A phenylalanine on a strand, with aspartates close by, marks the binding site considered here on the galactosyldiacylglycerol synthase of Arenimonas. All structures and binding outcomes below are computed predictions, and none has been measured experimentally.

The target sequence, possibly a single domain of the enzyme, is MFRISLKGSRTTLGDIGEADLKILVDQFEEEHSNDRDYFVNADSLQLLVEAGISPDFADMLRIALANAGAGDGDGIDIVWQRV

The starting design, a 78-residue minibinder, is DAEEENRRIARAINKIMKRFRRDAERGRISEEGPEEYLDELEELRKEAKANPDISPIILRLIESLIKIVEKALEELEQ

Co-folded model of the target and the binder:
């Protein structure tokens, strides 16, 4: 399992499986990067949904964006860690 | 392949935004400055517009992020 958190506050958003993590990494990670943080807004979330992330992961991110007040294309920074 | 080209652009976008947000968080206005981030995003926008295989979602994402970066830079000038 992999825990998703907000980068700045370290607020835990929830846990995801390997399939969802692979889609996130494949979609946004640089080939030579060890970074575990990603910028996500409503449009980039739509890209993840179309790439096939689970409904639970999509809901997690949608709720996080709403709670952050991320309007006008703004977003959040998330990090993952193995748990 | 269309999927790979879409992913390449999405990765480039995320790299730019991660760097921009990190630099803004640290209060670091590099010698390259905020214009570098806009130049990179503008090049991706031109590329996305020229290629019919690129998803409209990616074009909208690029355009919205250009506005975010522009607004943030205007606020720094205060």
């Amino acid at each position: 399992m992999f825990r998703i958190s907000l980068k700045g506050s370290r607020t835990t958003l929830g846990d995801i499986g390997e399939a969802d993590l692979k889609i996130l990494v494949d979609q946004f990670e640089e080939e030579h990067s060890n970074d575990r943080d990603y910028f996500v807004n409503a449009d980039s979330l739509q890209l993840l949904v179309e790439a096939g992330i689970s409904p639970d992961f999509a809901d997690m991110l949608r709720i996080a964006l709403a709670n952050a007040g991320a309007g006008d294309g703004d977003g959040i920074d998330i990090v993952w860690q193995r748990v | 392949d269309a999927e790979e080209e879409n992913r390449r652009i999405a990765r480039a976008i995320n790299k730019i935004m991660k760097r921009f947000r990190r630099d803004a968080e640290r209060g670091r206005i590099s010698e390259e400055g905020p214009e570098e981030y806009l130049d990179e995003l503008e090049e991706l926008r031109k590329e996305a517009k020229a290629n019919p295989d690129i998803s409209p979602i990616i074009l909208r994402l690029i355009e919205s992020l250009i506005k975010i970066v522009e607004k943030a830079l205007e606020e720094l000038e205060q």

The binder's first helix runs past the target's Phe28, Phe39 and several acidic residues, while its third reaches Asp43, Leu47 and the loop around Gly73. Each candidate carries replacements in the binder and is compared with the working design, the best obtained so far.

The first candidate combines N14S, K15Y, R21E and L61F. Asn14 touches the target's Phe28 and hydrogen-bonds to the Phe39 backbone, Lys15 meets Glu30, Leu61 meets Asp43, and Arg21 rests on Phe39 while forming salt bridges with Asp74 and Asp77. The predicted grip on the target loosens greatly. No reliable binding arrangement emerges. A glutamate facing aspartates plausibly turns attraction into repulsion, although the other replacements may contribute.

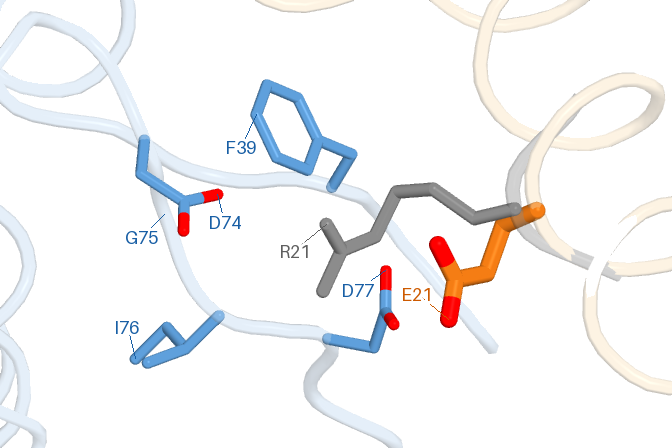
R21E is overlaid on the earlier design's pose near target Phe39, Asp74 and Asp77, with the old side chain gray, the new one orange and target residues blue. In every panel, a dashed line is a polar contact in that particular model; the text goes by what most predictions agree on, which may be fewer bonds.

R7F, R22K, I58L and S64N come next. Arg7 grazes the target's Asp26 and Gln27, Arg22 lies near the like charge of target Lys7, Ile58 packs against Leu47, and Ser64 skims Asp43 and Gly73. The computed effect on binding is unfavorable. Phe7 gains Gln27 and Asn64 hydrogen-bonds to Asp43, but Lys22 makes no lasting contact, Leu58 scarcely reaches Leu47, and Ile57 loses Asp43. Looser packing along the third helix may outweigh the gains.

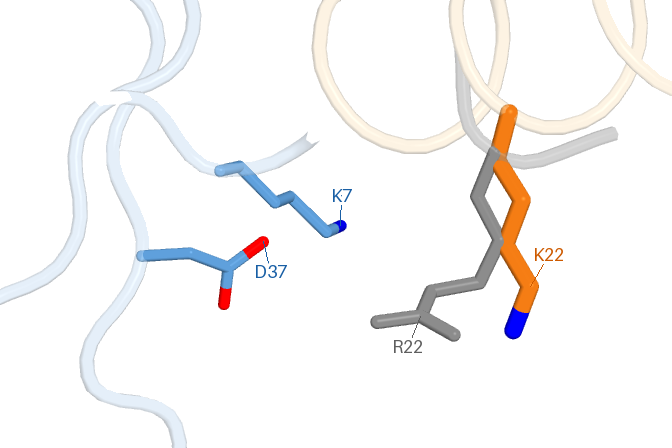
R22K is shown with target Lys7 and Asp37.

Another candidate carries A10V, R11Q, I13T and L65V. Ala10 touches the target's Phe28; Arg11 lies along Phe28 and Glu29 and hydrogen-bonds to the Asp26 backbone; Ile13 has no steady partner; and Leu65 touches Phe39. Relative to the working design, it is predicted to bind about the same, and it is set aside. Both valines preserve the aromatic contacts, and Gln11 adds a bond to the Glu29 backbone. Binder Lys15 gains a salt bridge to Glu30 while Arg21 loses that to Asp74, so gains and losses may cancel.

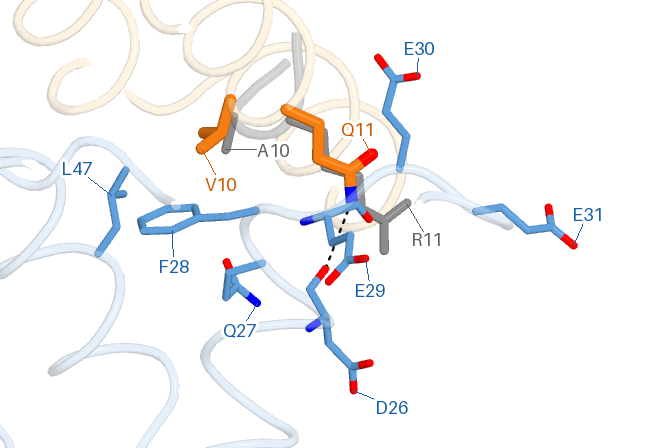
R11Q and A10V are shown with target Asp26, Phe28, Glu29 and Glu30.

N14Q alone lengthens the amide that touches the target's Phe28 and bonds to the Phe39 backbone. The binder ends up binding better in the prediction, and this becomes the working design. Gln14 keeps the hydrogen bond and now packs against both phenylalanines, presumably because the extra methylene extends its reach. Elsewhere, Arg11 gains a bond to the Glu29 backbone, Leu61 reaches Ser44, and Ile57 exchanges Asp43 for Glu50.

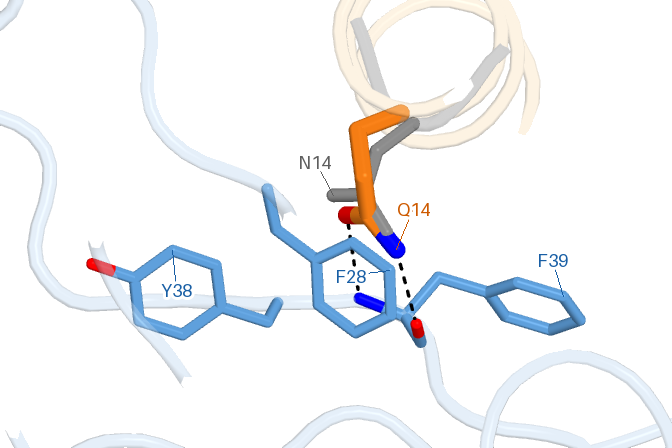
N14Q is shown with target Phe28, Tyr38 and Phe39.

A10L, K18E, R21D and L61M follow. Ala10 meets the target's Phe28, Lys18 pairs with Asp35 and bonds to the Asp37 backbone, Arg21 pairs with Asp74 and Asp77, and Leu61 covers Asp43 and Ser44. The computed verdict is strongly detrimental. The complex cannot be placed with confidence, probably because the new carboxylates face an already acidic surface.

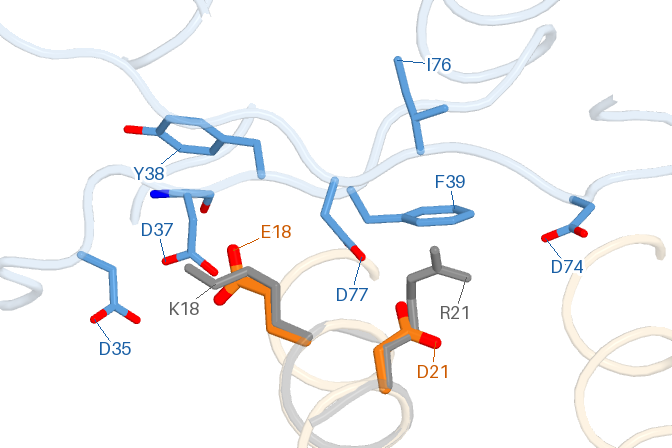
R21D and K18E are overlaid on the earlier pose near target Asp35, Asp37, Asp74 and Asp77.

R21Q, I58V and R60H alter the arginine at the target's Asp74 and Asp77, the isoleucine on Leu47, and an arginine salt-bridged to Asp43. One would expect this variant to bind much more weakly than the working design. Its orientation is unresolved. Glutamine introduces no repulsion, which suggests that merely removing positive charge may be costly.

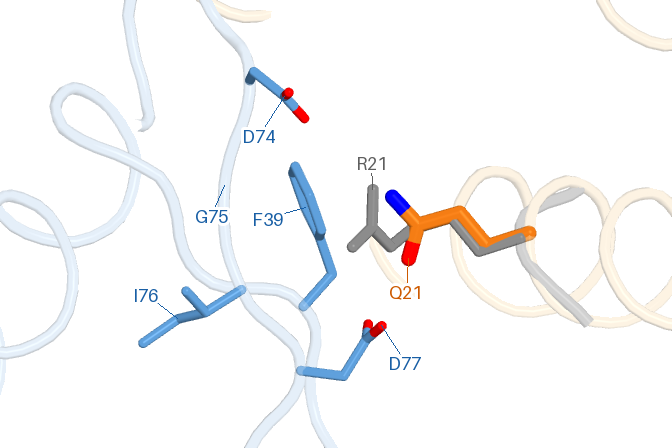
R21Q is overlaid on the earlier pose near target Phe39, Asp74 and Asp77.

R21Q returns with I58M, L61F and I68L. Besides the arginine's aspartate pairing, these affect Ile58 on the target's Leu47, Leu61 on Asp43 and Ser44, and Ile68 on Gly73 and Asp74. The modelled grip slackens sharply. Gln21 retains only a hydrogen bond to Asp77, and Met17 loses Phe39. Met58 holds Leu47, Phe61 spreads onto Phe39 and Asn41, and Leu68 reaches Phe39, but the added packing apparently cannot substitute for the salt bridges.

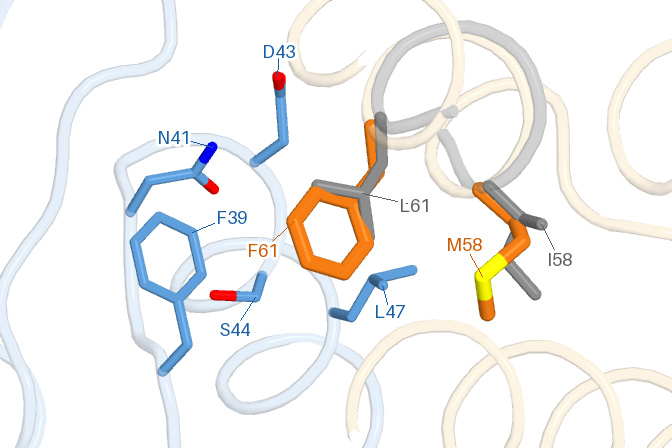
L61F and I58M are shown with target Phe39, Asn41, Asp43, Ser44 and Leu47.

A further candidate joins R21Q to R60A, L61I and I68L. The original residues contact the target's Asp74 and Asp77, Asp43, Asp43 and Ser44, and Gly73 and Asp74, respectively. The predicted effect is highly unfavorable. No dependable complex is obtained. Similar results with different accompanying replacements point toward the loss of Arg21, without isolating it.

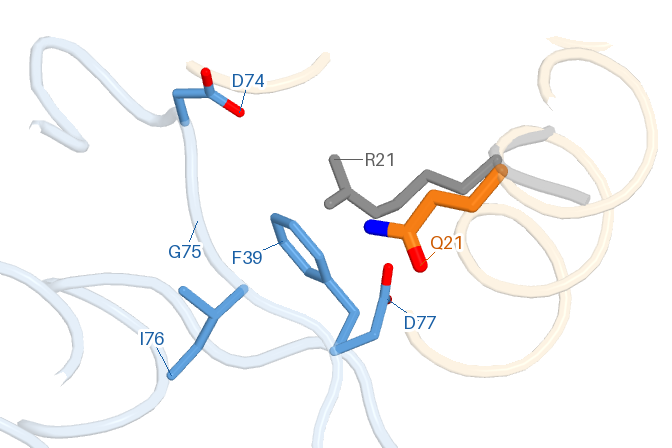
R21Q is superimposed on the earlier pose beside target Asp74, Gly75 and Asp77.

Q14R, K15L, K18I and R21A all fall on the first helix. Gln14 spans the target's phenylalanines, Lys15 brushes Glu30, and Lys18 and Arg21 pair with aspartates. Relative to the working design, the variant is predicted to bind far worse. Its placement is uncertain. Aliphatic residues cannot form salt bridges, and an arginine at position 14 is perhaps poorly placed to restore them.

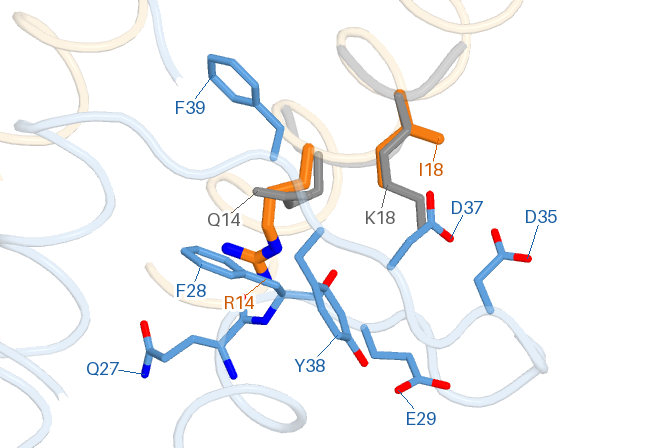
Q14R and K18I are overlaid on the earlier pose near target Phe28, Asp35, Asp37 and Phe39.

R7E, Q14E and R22K change Arg7, now against the target's Gln27; Gln14, bonded to the Phe39 backbone; and Arg22, near target Lys7 and now paired with Asp35. The binder ends up with much weaker predicted binding. No convincing arrangement appears, even with Arg21 intact. Glutamate resembles glutamine in shape but lacks its hydrogen-bond donor, and added negative charge probably suits this surface poorly.

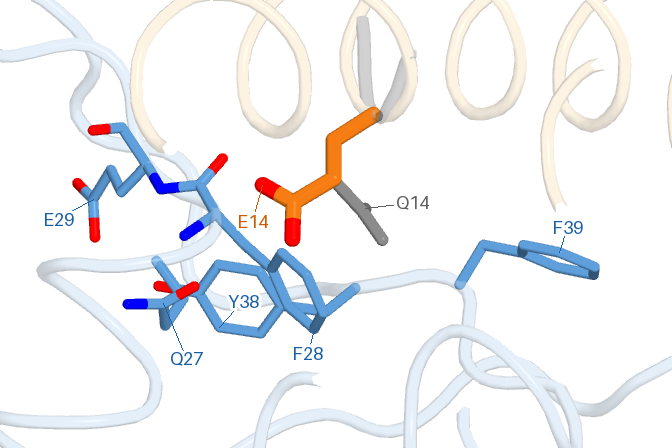
Q14E is overlaid on the earlier pose near target Phe28, Tyr38 and Phe39.

K18R, R21L and L61N replace the lysine at the target's Asp35 and Asp37, the arginine at Phe39, Asp74 and Asp77, and the leucine at Asp43 and Ser44. The modelled verdict is severely detrimental. The binder finds no well-defined position. Leucine might still cover Phe39 but cannot pair with aspartates, and the conservative K18R cannot be judged in this company.

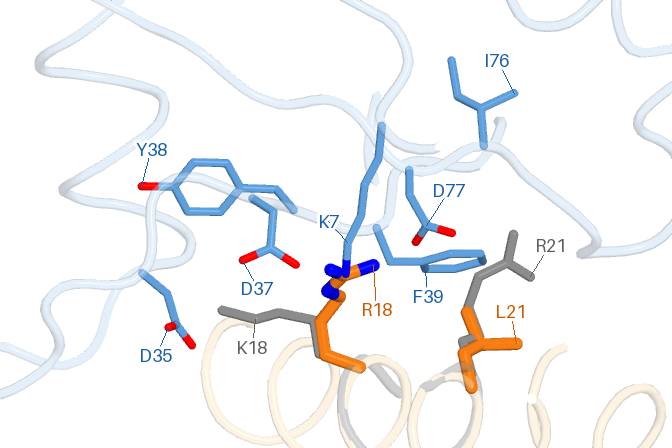
K18R and R21L are overlaid on the earlier pose near target Asp35, Asp37, Phe39 and Asp77.

The next candidate carries R7L, M17A, I57T and I68L. Arg7 touches the target's Gln27, Met17 touches Phe39, Ile57 lies against Gln46, Leu47 and Glu50, and Ile68 covers Gly73 and Asp74. One would expect it to bind more tightly, and all four replacements enter the working design. Each new residue keeps its predecessor's partners, and the Thr57 hydroxyl adds a hydrogen bond to Glu50. That bond is a plausible cause, though credit cannot be apportioned.

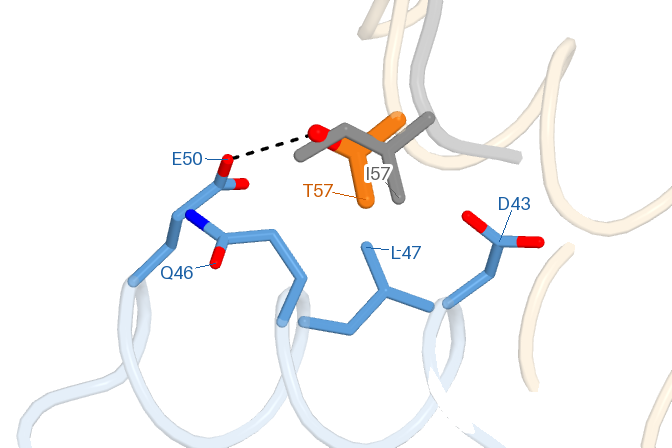
I57T is shown with target Gln46, Leu47 and Glu50.

L7Y, A10I, R21N and L68G follow. Leu7 touches the target's Gln27, Ala10 grazes Gln27, Phe28 and Leu47, Arg21 holds its aspartates, and Leu68 covers Gly73 and Asp74. The computed grip weakens greatly. Tyr7 keeps Gln27 and Ile10 packs more fully, but Asn21 hardly reaches Phe39 or Asp77, and Gly68 only skims the loop. Lys18 also loses its salt bridge to Asp35, suggesting that the disturbance spreads along the first helix.

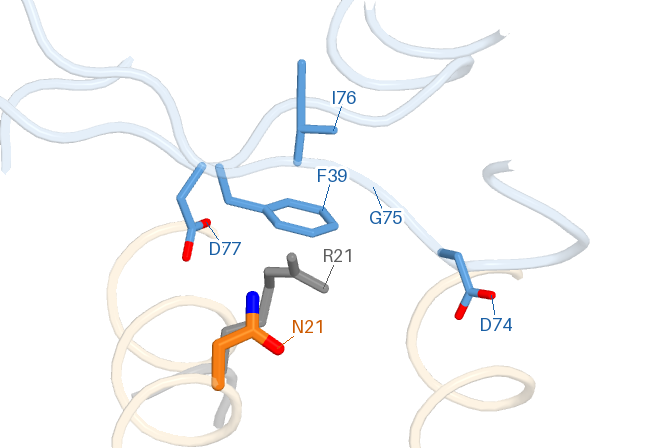
R21N is shown with target Phe39, Asp74 and Asp77.

R11Y, R21M, E25A and T57H affect Arg11 at the target's Asp26, Phe28 and Glu29, Arg21 at its aspartates, Glu25 at the fringe of target Lys7, and Thr57 at Glu50. The predicted effect is very unfavorable. The geometry remains unresolved. Methionine offers much of arginine's length without its charge, again consistent with a need for salt bridges.

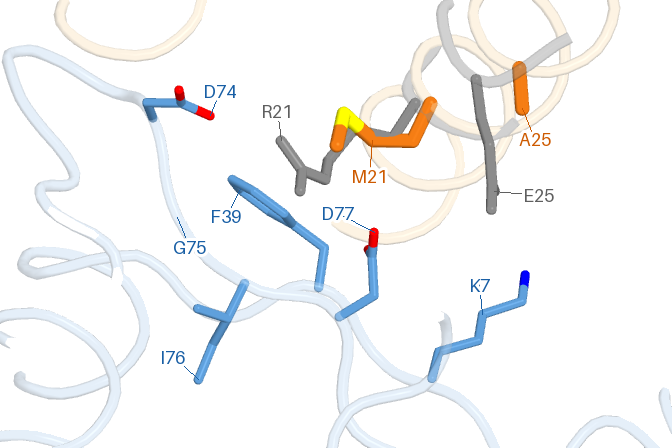
R21M and E25A are overlaid on the earlier pose near target Lys7, Phe39, Asp74 and Asp77.

A17Y, T57N and L61Q change Ala17 on the target's Phe39, Thr57 on Gln46, Leu47 and Glu50, and Leu61 on Asp43 and Ser44. Relative to the working design, predicted binding is far worse. No trustworthy pose is available to explain why. Tyrosine may crowd Phe39 where both methionine and alanine fit, or the amides may weaken nonpolar packing by the third helix.

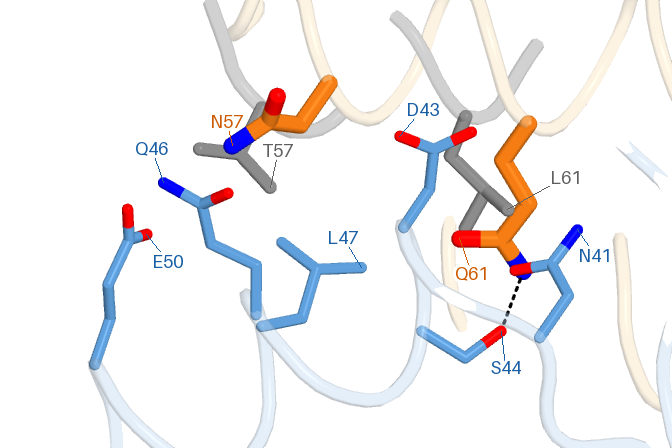
T57N and L61Q are shown with target Asp43, Ser44, Leu47 and Glu50.

E25N, S55T and L59V involve Glu25, which brushes target Lys7; Ser55, a loop residue brushing Glu50; and Leu59, which has no steady partner. The binder is predicted to bind about as well as before, and the working design stands. Thr55 hydrogen-bonds to Glu50, while Asn25 and Val59 make no lasting contact. An exposed bond to a glutamate already engaged by Thr57 may add little.

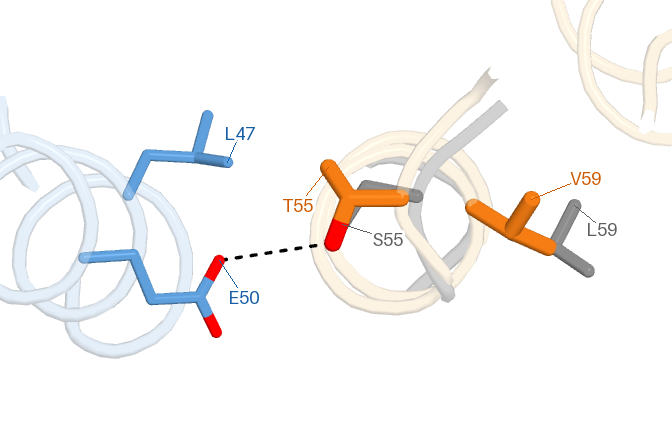
S55T and L59V are shown with target Leu47 and Glu50.

R60A, K67R and K71R lie on the third helix, where Arg60 now only grazes the target's Asp43 and neither lysine has a steady partner. The computed verdict is beneficial, and the replacements are kept. Ala60 still grazes Asp43, while both new arginines form salt bridges with Asp72, and Arg71 also bonds to its backbone. The longer, branched guanidinium side chains probably engage a carboxylate that the lysines missed, although no replacement is tested alone.

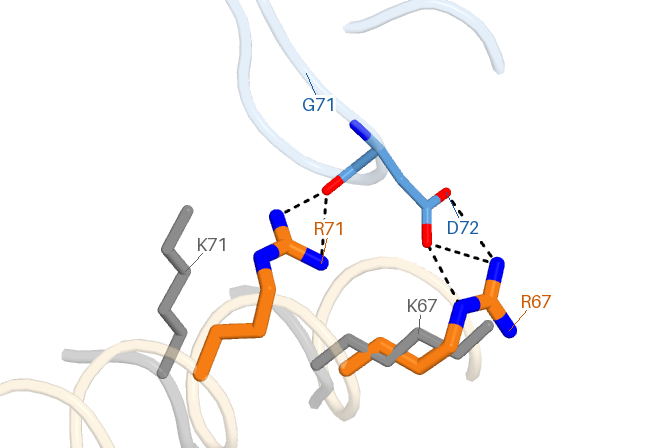
K71R and K67R are shown with target Gly71 and Asp72.

This candidate is the best overall, with a confidently modelled interface and far better predicted binding than the start. It carries R7L, N14Q, M17A, I57T, R60A, K67R, I68L and K71R, giving the sequence DAEEENLRIARAIQKIAKRFRRDAERGRISEEGPEEYLDELEELRKEAKANPDISPTILALIESLIRLVERALEELEQ

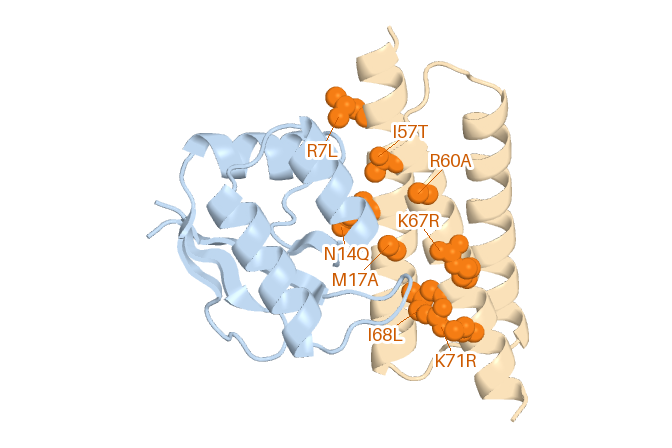
The final complex is shown with the target pale blue, the binder pale orange and side chains that differ from the start as orange spheres.

The predictions favor a binder that covers the target's phenylalanines and answers its aspartates with positive charge. On the first helix, they favor Arg21 at Asp74 and Asp77, Lys18 at Asp35 and Asp37, and Gln14 spanning Phe28 and Phe39 while bonding to the backbone. Only the glutamine's benefit is isolated, but every candidate lacking Arg21 is predicted to bind far worse. Position 11 appears to accept arginine or glutamine as a backbone hydrogen-bond donor, and alanine suffices at position 17.

On the third helix, the predictions favor threonine at 57 beside Glu50, aliphatic packing from Ile58, Leu61, Leu65 and Leu68, and arginines at 67 and 71 facing Asp72. They argue against acidic residues at 14, 18 or 21, against neutralizing position 21, and, more tentatively, against a bulky aromatic at 17 or a polar residue at 61.